Target, a putative pre-16S rRNA nuclease from Rhodopseudomonas palustris: MPALILPLIEAAGHWPARGSLLGLDLGTKTIGVAVSDPDRRLATGIETVARKAFTADAQRLLALAAGRNACGFVLGLPLNMDGSEGPRVQSTRAFARNFARLTELPIGLWDERLSTAAVERELIANDVSRAKRAKIIDEHAAIYILQGALDRLATLNRAD

Starting design, a 63-residue minibinder: MKITLETIVNMMRLVDRGDWKYVRRILNSGGLAAPKDPKEDKLLKRMYKKLEDLVVEQEEKNQ

The site combines a helical face of the target, running from Ala118 to Asp151, with a loop and strand around Arg41, Leu42 and Thr44. The binder lays its first helix across both regions. Its second helix sits beside the target's Arg41 and Leu42, and its third reaches toward Asn126 and Val128. All structures and binding effects described here are computed estimates that await experimental testing.

## Design 1: L43I

L43I, in the binder's third helix, is computed to be favorable relative to the starting design. Leu43 rests against the target's Val128, and isoleucine keeps that nonpolar pairing. Branching closer to the backbone may give a better fit, though the unchanged contact does not explain the gain. This design becomes the incumbent, the best so far and the base for further substitutions.

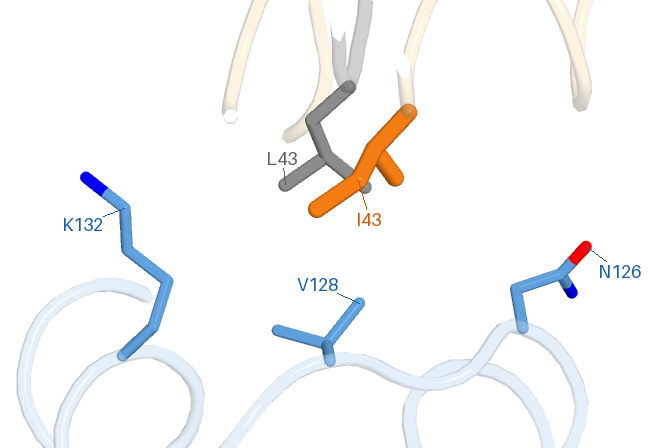
L43I near the target's Asn126, Val128 and Lys132, with the old side chain in gray, the new one in orange and target residues in blue. Dashes in these pictures mark polar contacts in a single prediction; the text follows the consensus of the predictions, so the two can differ.

## Design 2: N10Y

Substituting N10Y in the first helix is expected to reduce affinity sharply. The binder's Asn10 lies against the target's Gln147, whereas the tyrosine variant yields no reliable bound arrangement. A large ring probably cannot fit the space occupied by a small polar amide. Asn10 stays.

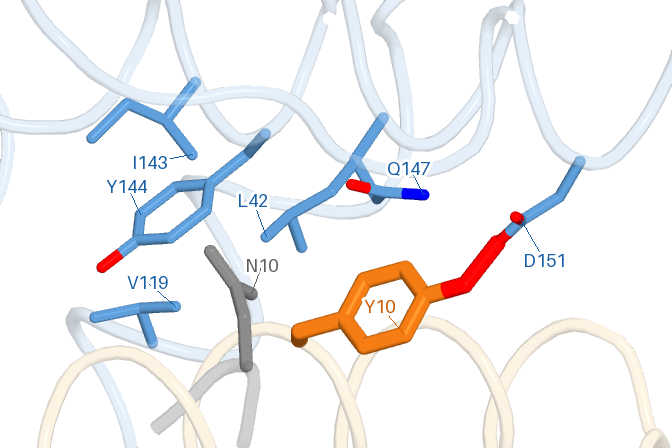
N10Y among the target's Leu42, Tyr144, Gln147 and neighbors.

## Design 3: M47T

M47T, in the third helix, is computed to be strongly unfavorable. Met47 leans on the target's Asn126, and with threonine the binder cannot be placed with confidence. Threonine is shorter, more polar and less suited to a helix, so it may both miss Asn126 and unsettle the fold. The incumbent stands.

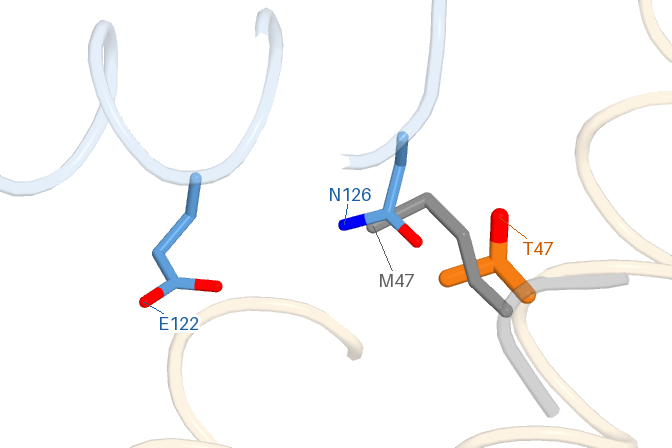
M47T with the target's Glu122 and Asn126.

## Design 4: Y22K

With Y22K in the second helix, a large reduction in affinity is expected. The binder's Tyr22 covers the target's Asp37, Arg41 and Leu42, while the lysine variant has no dependable docked position. Lysine gives up the broad ring and would bring positive charge near Arg41, either of which could account for the loss. Tyr22 is retained.

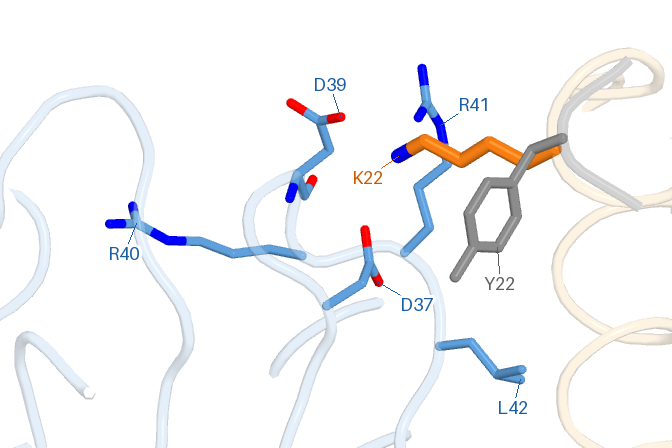
Y22K, laid onto the earlier design's pose, beside the target's Asp37, Arg41 and Leu42.

## Design 5: K50Y

The third-helix substitution K50Y is computed to be highly unfavorable. Lys50 donates a hydrogen bond to the target's Asn126, but tyrosine makes no consistent contact with the target. A flexible chain ending in an amine seems better able to reach this polar spot than a rigid ring. The incumbent keeps Lys50.

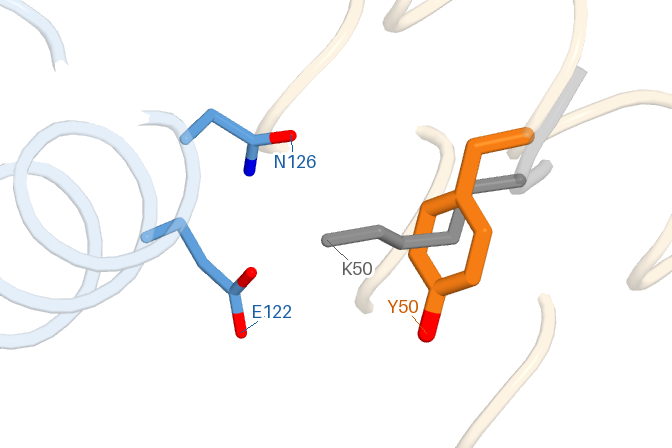
K50Y alongside the target's Glu122 and Asn126.

## Design 6: V9I

V9I, in the first helix, is expected to reduce affinity. Valine and isoleucine both nestle against the target's Val119, Glu122 and Leu123, so the extra carbon finds no new partner and may crowd an already filled space. The binder's Lys50 gains a salt bridge to the target's Glu122, evidently without compensating. Val9 remains.

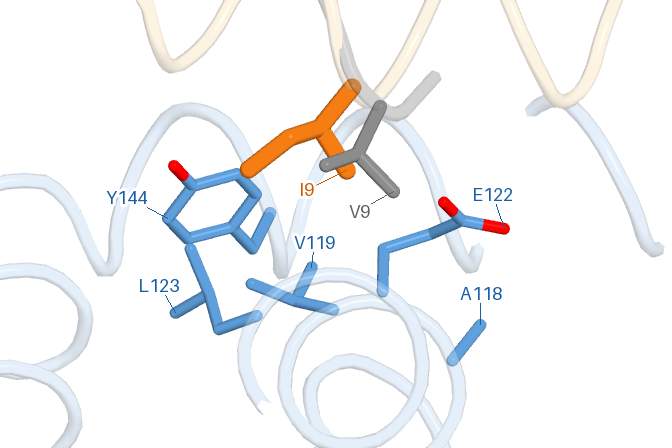
V9I against the target's Val119, Glu122 and Leu123.

## Design 7: L14I

For L14I, also in the first helix, the computed effect is about neutral. Either side chain sits against the target's Arg41 and Leu42, suggesting that this patch accepts both shapes of a medium-sized hydrophobic residue. With no clear gain, the incumbent keeps Leu14.

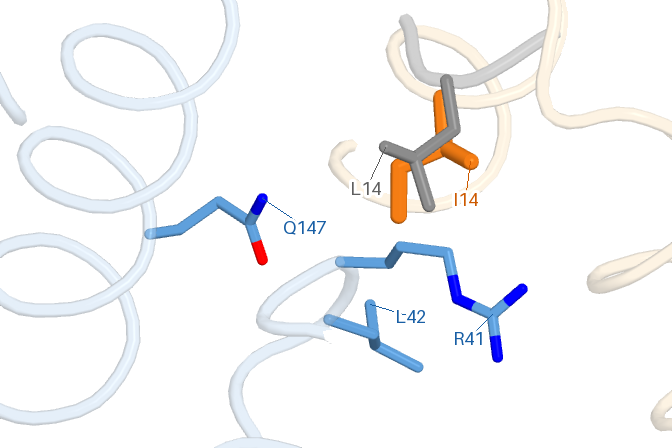
L14I near the target's Arg41, Leu42 and Gln147.

## Design 8: Y22F

Y22F, which removes a hydroxyl from the binder's second helix, is expected to enhance affinity. Phenylalanine covers the same target residues as tyrosine: Asp37, Arg41 and Leu42. Read with the lysine result, this suggests that the ring does the useful work, while the hydroxyl may cost more to bury than it returns. The new incumbent carries L43I and Y22F.

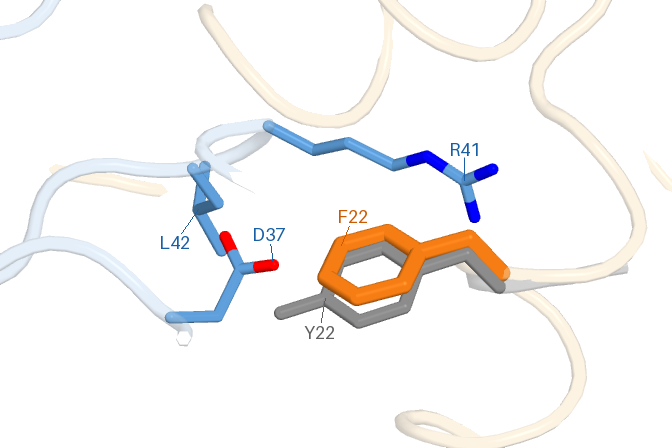
Y22F next to the target's Asp37, Arg41 and Leu42.

## Design 9: K50Y

On the incumbent bearing Phe22, K50Y is computed to be very unfavorable. Here Lys50 only grazes the target's Glu122 and Asn126, yet replacing it leaves the binding geometry unresolved. Such light contact does not explain so large an effect, though lysine's charge may help near Glu122. Lys50 is kept.

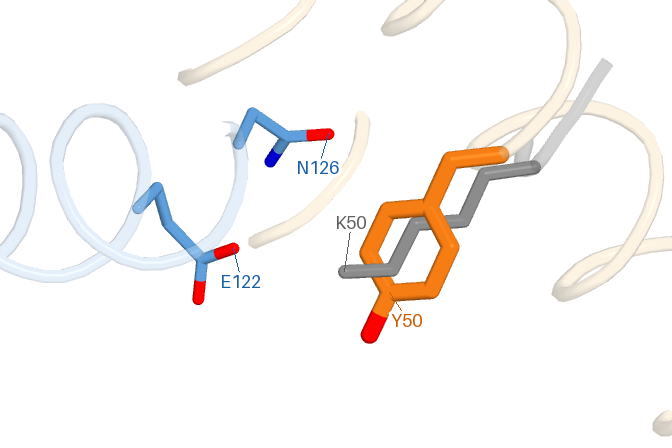
K50Y shown with the target's Glu122 and Asn126.

## Design 10: E40K

The charge reversal E40K, in the third helix, is expected to reduce affinity. The binder's Glu40 lies along the target's Lys132 and forms a salt bridge with it. Lysine loses that pairing and only brushes the target's Glu139, apparently a poor exchange. The incumbent is unchanged.

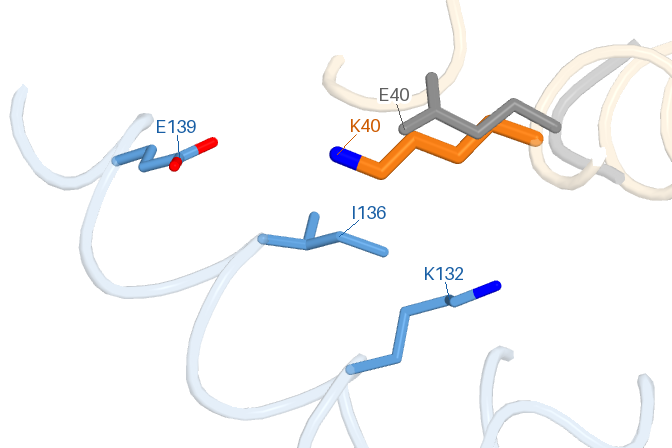
E40K with the target's Lys132, Ile136 and Glu139.

## Design 11: L5Y

L5Y, early in the first helix, is computed to be unfavorable. Leu5 makes a nonpolar contact with the target's Ile136, and tyrosine reaches the same residue without adding another. Its flat, polar-tipped ring may match the isoleucine surface less well than leucine does. Leu5 stays.

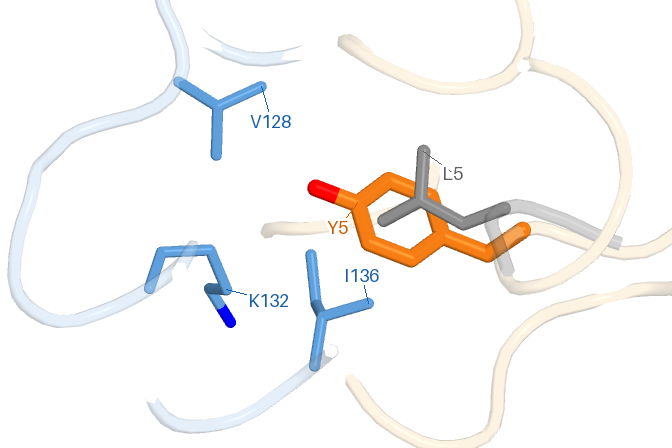
L5Y near the target's Val128, Lys132 and Ile136.

## Design 12: L5N

At the same position, L5N is expected to reduce affinity greatly. Where leucine meets the target's Ile136, asparagine leaves the complex without a convincing model. The two side chains are similar in size, which points to polarity as the problem. Together with the tyrosine result, this suggests a preference for an aliphatic residue, and Leu5 is retained.

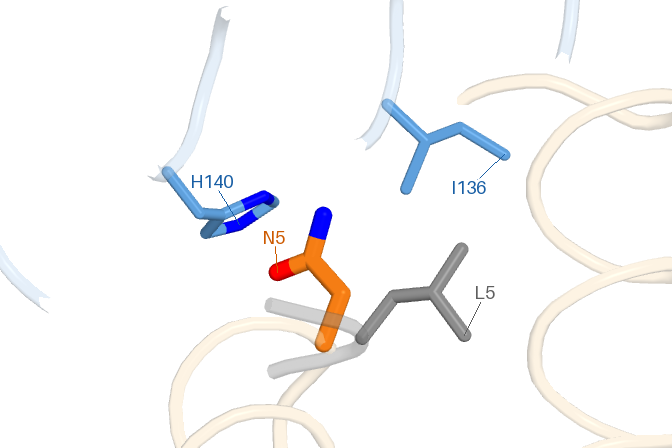
L5N beside the target's Ile136 and His140.

## Design 13: M12F

M12F, in the first helix, is computed to be favorable. Met12 scarcely reaches the target's Glu122, whereas phenylalanine settles against it, plausibly along the nonpolar stretch of the side chain. The binder's Val9 and Asn10 also pick up contact with the target's Tyr144, so the helix may seat more snugly overall. M12F joins L43I and Y22F in the new incumbent.

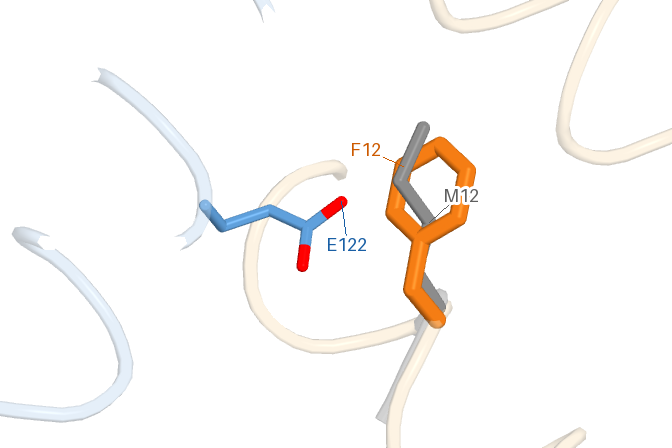
M12F beside the target's Glu122.

## Design 14: R13W

A steep reduction in affinity is expected from R13W, in the first helix. The binder's Arg13 rests on the target's Ala118 and forms a salt bridge with Asp151. With tryptophan, no trustworthy bound pose emerges. The indole cannot replace the charge pairing and may also be too bulky. Arg13 remains.

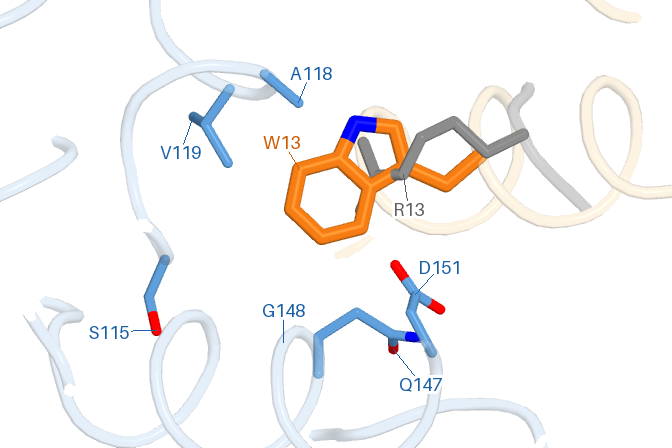
R13W among the target's Ala118, Val119, Gln147 and Asp151.

## Design 15: R13I

R13I is computed to be strongly unfavorable. Isoleucine contacts the target's Ala118, Val119 and Glu122, but the salt bridge to Asp151 is gone. Elsewhere, the binder's Ile43 loses the target's Val128, Lys50 gains a hydrogen bond to the backbone of the target's Ala125, and Arg17 no longer sits near the like-charged target Arg158. These shifts suggest a repositioned binder whose new contacts cannot replace the charge pair. The incumbent stands.

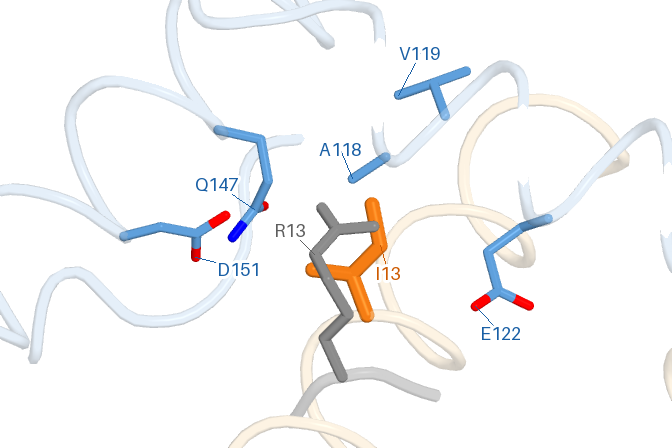
R13I with the target's Ala118, Val119, Glu122 and Asp151.

## Design 16: R13Q

R13Q is expected to reduce affinity, though less severely than tryptophan or isoleucine. Glutamine only skims the target's Ala118 and Asp151. The binder's Thr7 moves from the target's Thr44 to Leu42, and its Asp19 loses a salt bridge with the target's Arg158. A flexible polar chain may soften the loss, but every replacement tried for Arg13 lacks its positive charge, the likely shared cause. Arg13 is kept.

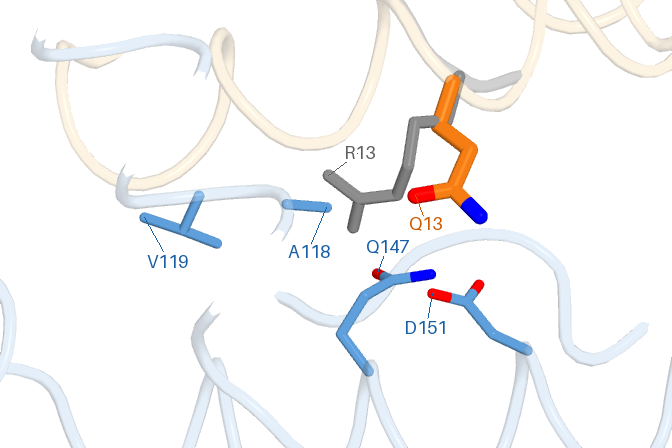
R13Q near the target's Ala118, Gln147 and Asp151.

## What the target wants

The best design is Design 13, which combines L43I, Y22F and M12F and is computed to be far more favorable than the start, with a confidently predicted interface.

Final sequence: MKITLETIVNMFRLVDRGDWKFVRRILNSGGLAAPKDPKEDKILKRMYKKLEDLVVEQEEKNQ

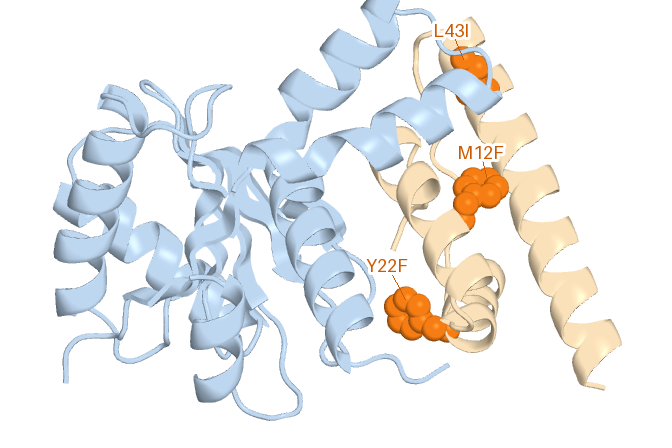
The final complex, with the target in pale blue, the binder in pale orange and side chains that differ from the start as orange spheres.

The predictions favor a first helix with closely fitted side chains: Leu5 on the target's Ile136, Val9 against Val119 and Leu123, a small Asn10 by Tyr144 and Gln147, and Phe12 on Glu122. Binder position 14 accepts leucine or isoleucine against the target's Arg41 and Leu42, where Phe22 is the preferred neighbor. In the third helix, they favor Ile43 on the target's Val128, with the long side chains of Met47 and Lys50 beside Asn126.

They also favor complementary charges, particularly the binder's Arg13 with the target's Asp151 and its Glu40 with the target's Lys132. In the final model, the binder's Arg17 also pairs with Asp151, its Asp19 with Arg41 and Arg158, and its Asp37 with Lys132, although none of these binder positions was varied.

The changes predicted to be worth avoiding are removing the charge at binder position 13, reversing it at 40, enlarging 9 or 10, placing tyrosine at 5 or 50, and putting asparagine at 5, lysine at 22 or threonine at 47. The computed gains all come from refining the shape or polarity of side chains that are already largely hydrophobic.